# Shaping a nanobody against phosphoribosyl-ATP diphosphatase

The target, an alphaproteobacterial phosphoribosyl-ATP diphosphatase: MINELVKIIRERKNSNPDKSYTSSLLSGGLDKCIDKLEEEFGELKESLNKKKNEVHETADLLYHLLVALEAADVKFEDVLKELEKRKEQSGLEEKNNRS

The starting nanobody: EVQLVESGGGLVQAGGSLGLSCSASGLTISDLNFGWYRQAPGKQREFVARIKSHGRTRYADTVKGRFTISRDNAKNTVYLQMNSLKPEDTAVYYCSSVDMFGELYWGQGTLVTVSS

Predicted starting complex, target first:
């Protein structure tokens, strides 16, 4: 599912910004995408504190994070590779400590 | 075909109130975010208010405390209640659907004129 979301964001990069919200964000450049990400983080923070709408606000933040990464030419696949690398190293360290 | 149609614009005296409506057709609004924007002559279109599908709202600082955005999903309609109107609020007001993966739709606009 996340990979499908990333694909959609990439496909919308050159779409008409008057017809696509993703394209309007990307056409505004990295600074616009970061500003929107900050706005959505503030909304998630309030949502977590009030214990209301946490799932919706988390989805909003995640989407805007992926758009900002695309605007910065950061491949989300490389972020996933980094997390997988850390998981494998943690598993190897745990195994060594048992032996 | 998806259409957003604004209504409720008109002439009102400063300090007065006016209610705008945005009726959607060709889609169900329950999963969509909506915004109101306005454009005065010779100025850029500016953000006024936004309501998320779950009801969370955001307002521009210039209208906070005076304007209220709301939605009625059963009527497929979004509203903007404007109170304590000032001449600076004179503009064409646009309704917009803000869907992260869907289309971005705009209404044709409704003129609000606030006289002193």
């Amino acid at each position: 599912m996340i990979n499908e979301l990333v694909k959609i964001i990439r496909e919308r990069k050159n779409s008409n910004p008057d017809k696509s919200y993703t394209s309007s964000l990307l056409s505004g450049g990295l600074d616009k995408c970061i500003d929107k990400l900050e706005e959505e983080f503030g909304e998630l923070k309030e949502s977590l504190n009030k214990k209301k709408n946490e799932v919706h606000e988390t989805a909003d933040l995640l989407y805007h994070l992926l758009v900002a990464l695309e605007a910065a030419d950061v491949k989300f696949e490389d972020v996933l590779k980094e997390l997988e690398k850390r998981k494998e190293q943690s598993g190897l360290e745990e195994k060594n400590n048992r032996s | 075909e998806v259409q957003l149609v604004e209504s409720g614009g008109g002439l009102v005296q400063a300090g007065g109130s006016l209610g705008l409506s945005c009726s959607a057709s060709g889609l169900t609004i329950s999963d969509l975010n909506f915004g109101w924007y306005r454009q005065a002559p010779g100025k850029q279109r500016e953000f006024v208010a936004r309501i998320k599908s779950h009801g969370r709202t955001r307002y521009a600082d210039t209208v906070k405390g005076r304007f209220t955005i709301s939605r009625d999903n059963a009527k497929n309609t979004v509203y903007l209640q404007m109170n304590s109107l000032k001449p600076e609020d004179t503009a064409v007001y646009y309704c917009s659907s803000v869907d992260m993966f869907g289309e971005l739709y705009w209404g044709q606009g409704t003129l609000v004129t606030v006289s002193s």

The site has two parts. The nanobody's CDR2 loop faces target helices bearing the acidic Glu39, Glu40, Glu43, Glu46, Glu57 and Asp60. CDR3 lies near target Arg12, Tyr21, Tyr63 and the loop from Asp18 to Ser20. Numbering is sequential along each chain and follows no antibody scheme.

Every structure and change in binding here is predicted, not measured. Each variant is built on the current lead, the best design so far.

## The CDR2 and CDR3 surfaces

Where does glutamate 103 to asparagine land relative to the starting nanobody? On par, by prediction, so the start stays. This CDR3 residue only grazes target Lys19 before, and Lys19 and Arg12 after, so its charge probably contributes little.

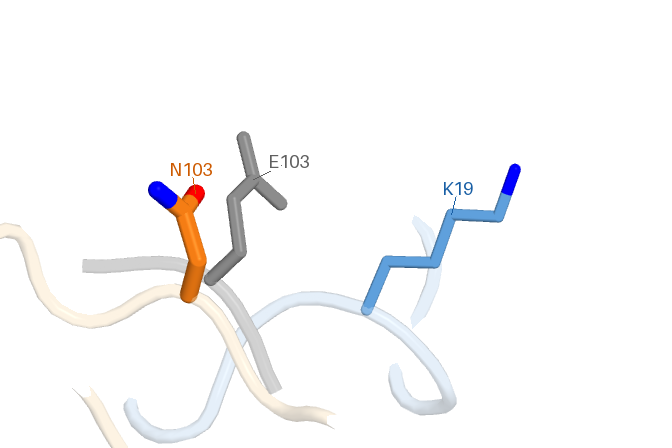
Glutamate 103 to asparagine beside target Lys19, with the old side chain gray, the new one orange and the target blue. These views use one predicted model apiece and draw its polar contacts as dashes; the text counts only contacts that most of the models share.

Is there a binding penalty for arginine 50 to proline in CDR2? Yes, one is predicted. Arginine bridges to target Glu39 and Glu43, whereas proline makes no lasting contact. Those salt bridges apparently outweigh any repulsion from nearby target Lys36, and proline may also strain the backbone.

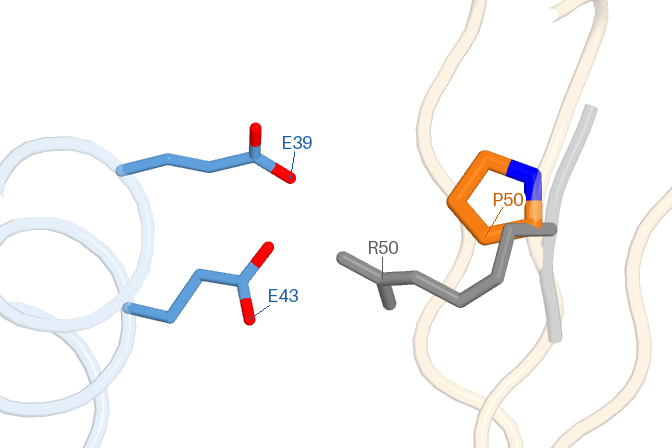
Arginine 50 to proline, with target Glu39 and Glu43.

Does serine 53 to tyrosine enhance affinity? No, predicted affinity falls. This CDR2 serine just brushes target His56, and with tyrosine the nanobody cannot be placed reliably. The ring may be too bulky, though no dependable contacts confirm that.

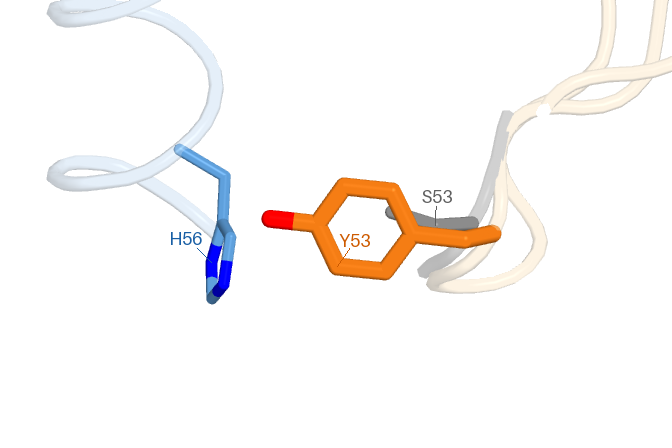
Serine 53 to tyrosine, with target His56.

Does aspartate 99 to glutamine in CDR3 hurt or help? It helps modelled binding, and this variant becomes the current lead. Neither residue holds onto the target, although binder Phe101 gains packing against target Ile9. The benefit may be indirect, through loop shape or less negative charge near an acidic surface.

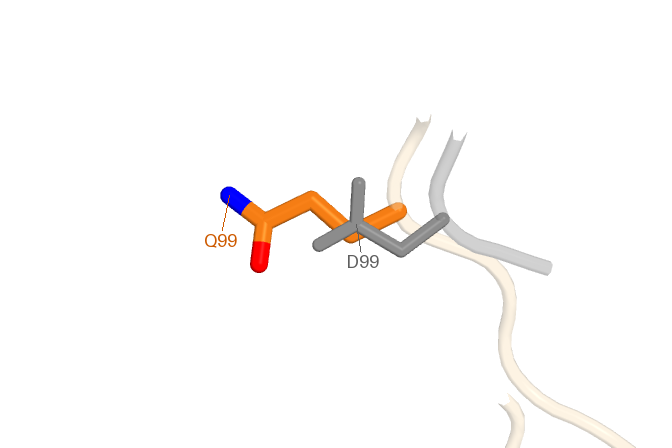
Aspartate 99 to glutamine, with no target residue close enough to draw.

Where does arginine 58 to phenylalanine land? Far below the current lead in predicted binding. This CDR2 position trades packing and a salt bridge with target Glu39 for packing against Glu43. An uncharged ring seems a poor partner for these carboxylates.

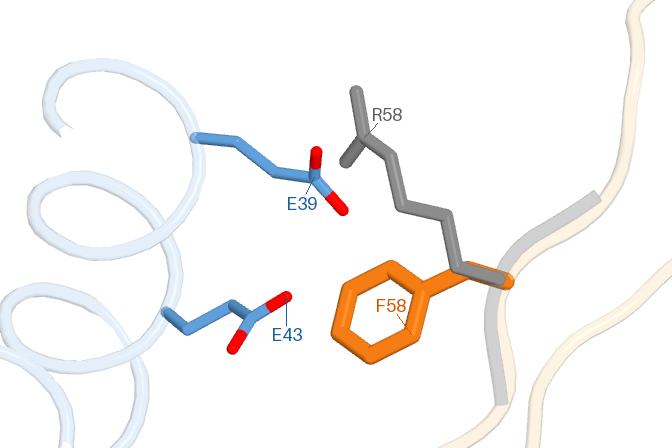
Arginine 58 to phenylalanine, with target Glu39 and Glu43.

## CDR1 and its neighbouring loops

Any penalty from asparagine 33 to tyrosine in CDR1? None is predicted, and no bonus either, so it is not kept. Asparagine has no stable partner, while tyrosine packs against and hydrogen-bonds to target His56 and Asp60. Binder Phe101 meanwhile loses target Ile8 and Ile9, which may cancel the gain.

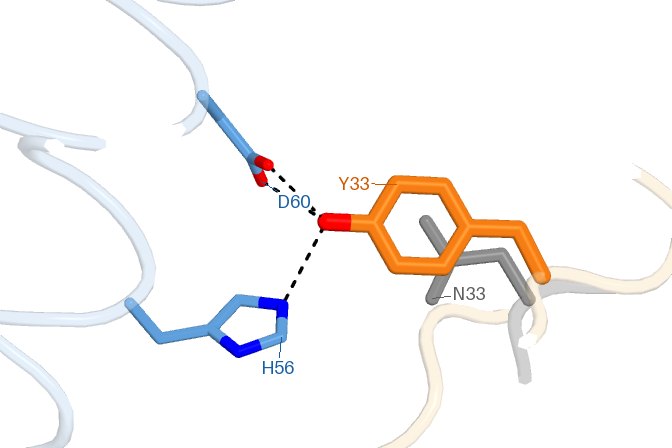
Asparagine 33 to tyrosine, with target His56 and Asp60.

Does affinity rise with arginine 56 to histidine, glycine 102 to tyrosine and glutamate 103 to asparagine together? No, computed affinity is comparable, and the lead stands. In CDR2, a hydrogen bond replaces the salt bridge to target Glu46, while packing against Glu43 persists. Both CDR3 positions still only skim the target.

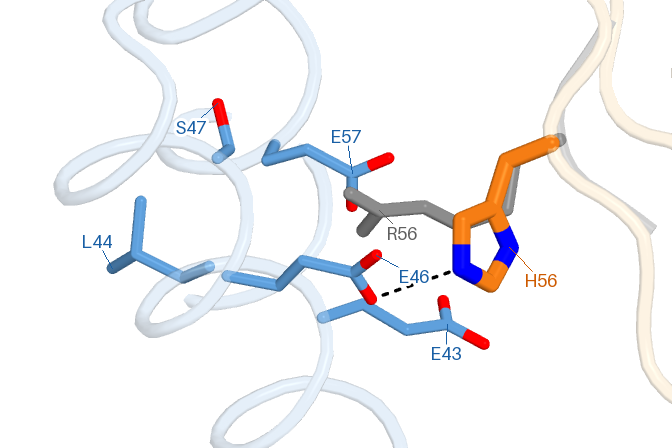
Arginine 56 to histidine, with target Glu43, Glu46 and Glu57.

Does glycine 102 to tyrosine alone hurt or help? Neither, in the prediction, so it is set aside. The ring only grazes target Arg12 and Tyr21, much as glycine does, and binder Phe101 loses packing against target Ile9 and Tyr63.

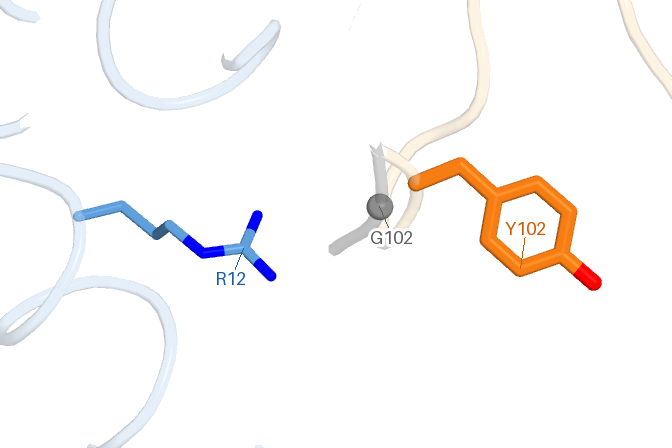
Glycine 102 to tyrosine, with target Arg12.

Where does a variant combining serine 30 to tyrosine, asparagine 33 to tyrosine, glycine 102 to tyrosine and glutamate 103 to asparagine land? Above the current lead in predicted binding, and all four replacements carry forward. Binder Tyr102 now lies against target Tyr21 and Tyr63 and forms a backbone-to-backbone hydrogen bond with Tyr21. Binder Tyr33 also meets target Tyr21, while position 30 stays unengaged.

Elsewhere, binder Arg50 gains a salt bridge to target Glu40, and binder Met100 leaves target Asp60 and Tyr63. Three of these replacements are neutral when tried singly, so they may cooperate in an aromatic cluster, but none can take the credit alone.

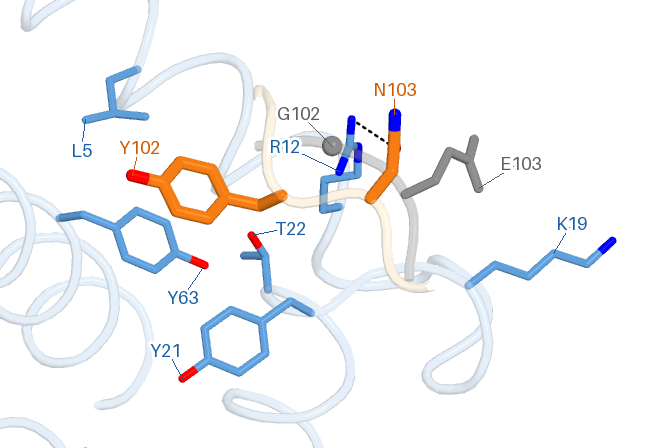
Glycine 102 to tyrosine and glutamate 103 to asparagine, with target Arg12, Lys19, Tyr21 and Tyr63.

Any penalty from phenylalanine 101 to aspartate in CDR3? None; it is a predicted bonus and gives the new lead. The backbone hydrogen bond to target Arg12 survives, and binder Tyr102 adds another. Phenylalanine has no steady packing to lose in this setting, and a carboxylate plausibly suits the nearby arginine better.

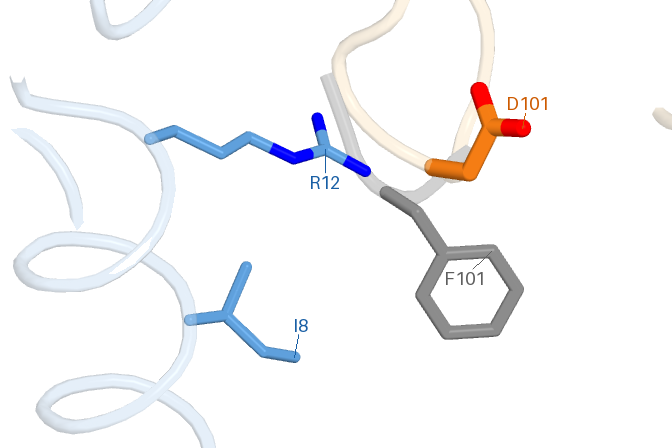
Phenylalanine 101 to aspartate, with target Ile8 and Arg12.

## The acidic helices and the surface around target Tyr21

Do lysine 52 to arginine, histidine 54 to leucine and arginine 58 to lysine, all in CDR2, enhance affinity? No, expected affinity drops sharply. Binder Lys52 bridges to target Glu40, Glu43, Glu57 and Asp60, and arginine misses Glu43. Leucine rests against the target's Lys52 and Asn53 but loses histidine's hydrogen bond to Glu57. Binder Lys58 keeps the bridge to target Glu39. The blame cannot be divided, but conserving charge is evidently not enough.

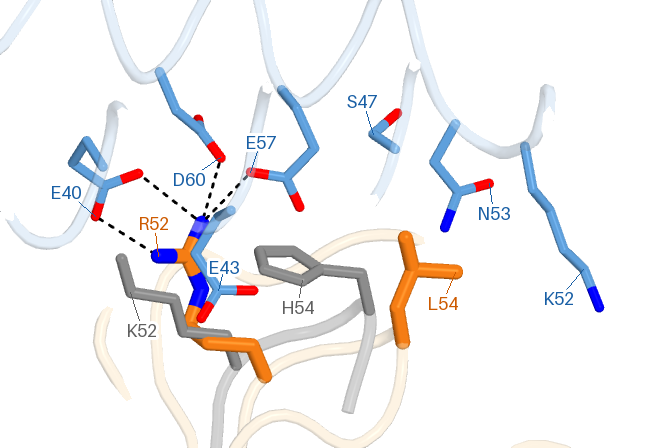
Lysine 52 to arginine and histidine 54 to leucine, with the old binder laid onto the new pose near target Glu40, Glu43, Asn53, Glu57 and Asp60.

Do phenylalanine 34 to leucine, glutamine 99 back to aspartate and methionine 100 to proline hurt or help? Together they help predicted binding and become the current lead. None of these CDR1 and CDR3 positions steadily touches the target before or after, though binder Tyr33 gains packing against target Asp60. Proline might stiffen CDR3, but the contacts leave the cause open. Glutamine 99 is evidently dispensable in this setting.

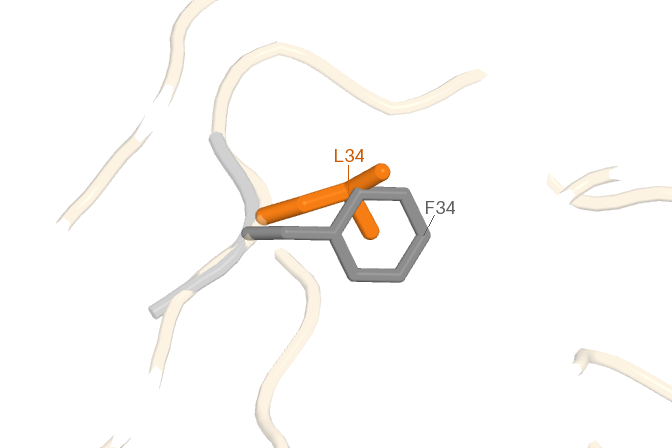
Phenylalanine 34 to leucine, with no target residue near enough to show.

Where do tyrosine 33 to asparagine, histidine 54 to asparagine and aspartate 101 to glycine leave the design? Below the current lead, as modelled. Position 33 gives up target Tyr21, Asp60 and His64. Binder Asn54 keeps the hydrogen bond to target Glu57 and adds one to His56, and binder Gly101 keeps the backbone bond to target Arg12. The lost ring is a likely cause, though glycine's flexibility could contribute.

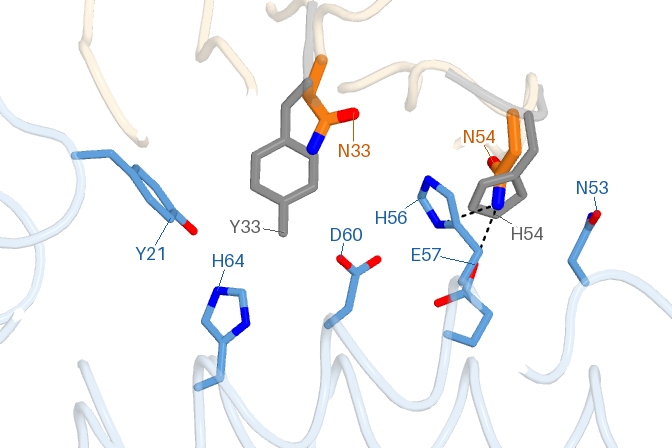
Histidine 54 to asparagine and tyrosine 33 to asparagine, with target Tyr21, His56, Glu57, Asp60 and His64.

Any penalty from combining tyrosine 33 to alanine, arginine 56 to glutamine, tyrosine 102 to asparagine and asparagine 103 to aspartate? Yes, a large predicted one. Position 33 loses its contacts, position 102 stops packing against target Tyr21, and position 56 exchanges its salt bridge to target Glu46 for a hydrogen bond. A new bridge from binder Asp103 to target Arg12 does not make up the difference.

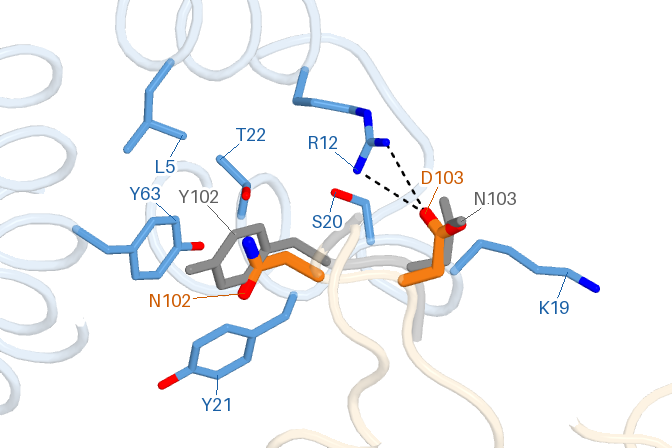
Tyrosine 102 to asparagine and asparagine 103 to aspartate, with target Arg12, Tyr21 and Tyr63.

Is affinity enhanced by arginine 58 to asparagine, aspartate 101 to tryptophan, tyrosine 102 to leucine and leucine 104 to glutamine? No, it is predicted to fall steeply. In the lead, these positions hold target Glu39, Arg12, Tyr63 and the stretch from Asp18 to Tyr21. The variant has no trustworthy binding arrangement, perhaps because so many anchors change at once.

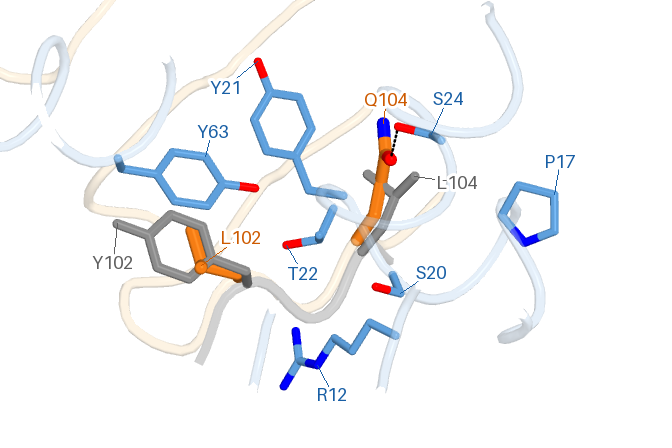
Leucine 104 to glutamine and tyrosine 102 to leucine, with target Arg12, Ser20, Tyr21 and Tyr63.

Does histidine 54 to arginine hurt or help? Neither, by computation, so histidine stays. Arginine keeps the packing against target Asn53 and His56 and hydrogen-bonds to Asn53 instead of Glu57. This suggests some freedom in the choice of hydrogen-bond donor.

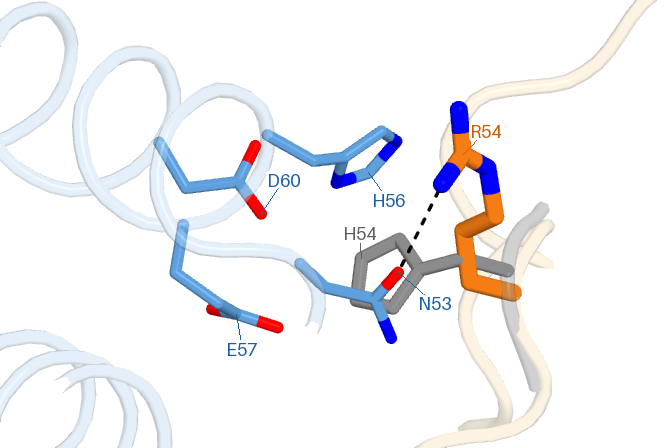
Histidine 54 to arginine, with target Asn53, His56, Glu57 and Asp60.

Where does the variant with tyrosine 33 to asparagine, histidine 54 to aspartate, tyrosine 102 to arginine and asparagine 103 to aspartate land? Far below the current lead in predicted binding. Its placement is too uncertain to read contacts from. It removes both rings that meet target Tyr21 and puts an acid at a position that faces target Glu57, either of which could be costly.

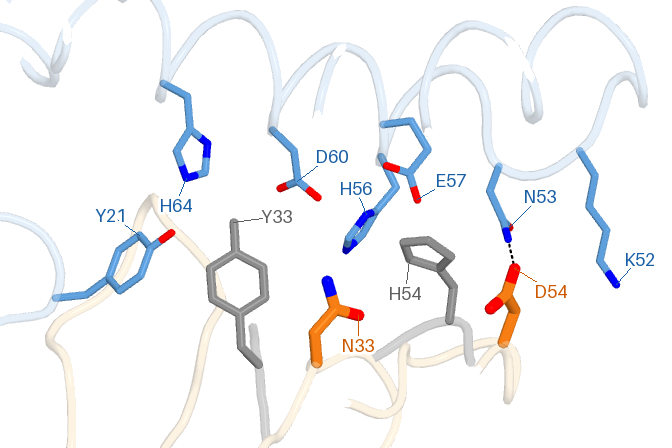
Histidine 54 to aspartate and tyrosine 33 to asparagine, with target Tyr21, Glu57, Asp60 and His64.

Any penalty from tyrosine 102 to methionine alone? Yes, a heavy one is predicted. Methionine keeps the backbone bond to target Tyr21 and the packing against Tyr21 and Tyr63, so its own contacts do not explain the drop. Binder Tyr33, however, shifts from target Asp60 to Lys36 and Glu40. The ring at 102, neutral when introduced alone, may now help organise its neighbours.

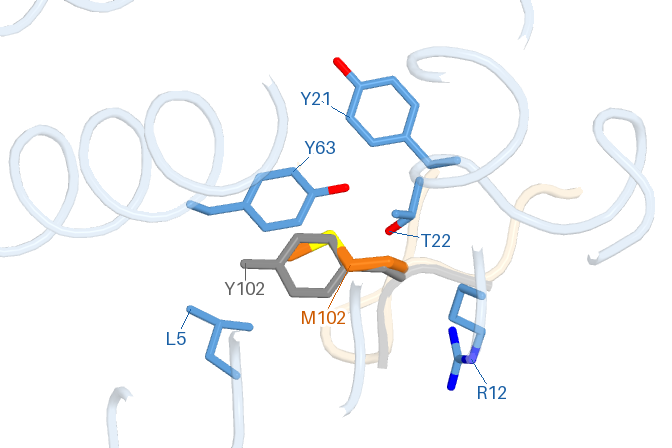
Tyrosine 102 to methionine, with target Arg12, Tyr21 and Tyr63.

## The whole interface

The best design overall is the lead that took on Leu34 and Pro100, and it is predicted to bind far better than the start. It also carries Tyr30, Tyr33, Asp101, Tyr102 and Asn103, with position 99 back at aspartate.

Its sequence: EVQLVESGGGLVQAGGSLGLSCSASGLTIYDLYLGWYRQAPGKQREFVARIKSHGRTRYADTVKGRFTISRDNAKNTVYLQMNSLKPEDTAVYYCSSVDPDYNLYWGQGTLVTVSS

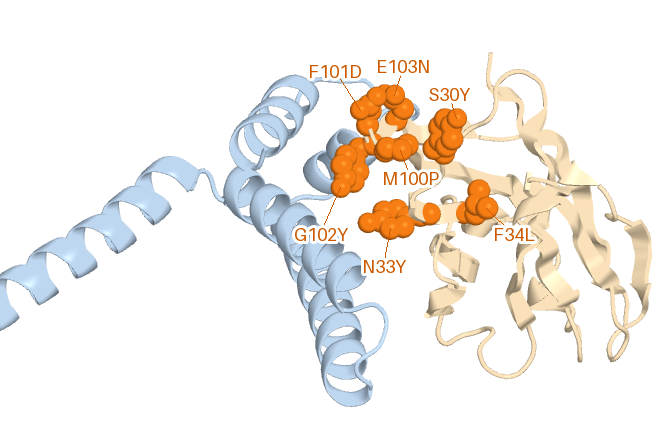
The final complex, with the target pale blue, the binder pale orange and side chains that differ from the start as orange spheres.

Against the target's acidic helices, the predictions favor a positively charged CDR2, with Arg50, Lys52 and Arg58 forming salt bridges. Binder Arg56 adds another, though histidine is tolerated there in one combination. Position 54 accepts histidine or arginine, both hydrogen-bond donors.

Around target Tyr21, they favor binder Tyr33 and Tyr102 together, supplying aromatic packing and hydrogen bonds. With those in place, aspartate is preferred to phenylalanine at 101, beside target Arg12. The binder's nonpolar Val98 and Leu104 pack against target Tyr21, and binder Leu104 and Trp106 hydrogen-bond to the adjoining loop, though none of the three is tested alone.

The predictions argue against proline at 50, a bulky ring at 53, an uncharged residue at 58 and removing either interface tyrosine once the pair is established. They also advise caution with seemingly safe swaps, since keeping a charge or a set of contacts does not always preserve modelled binding.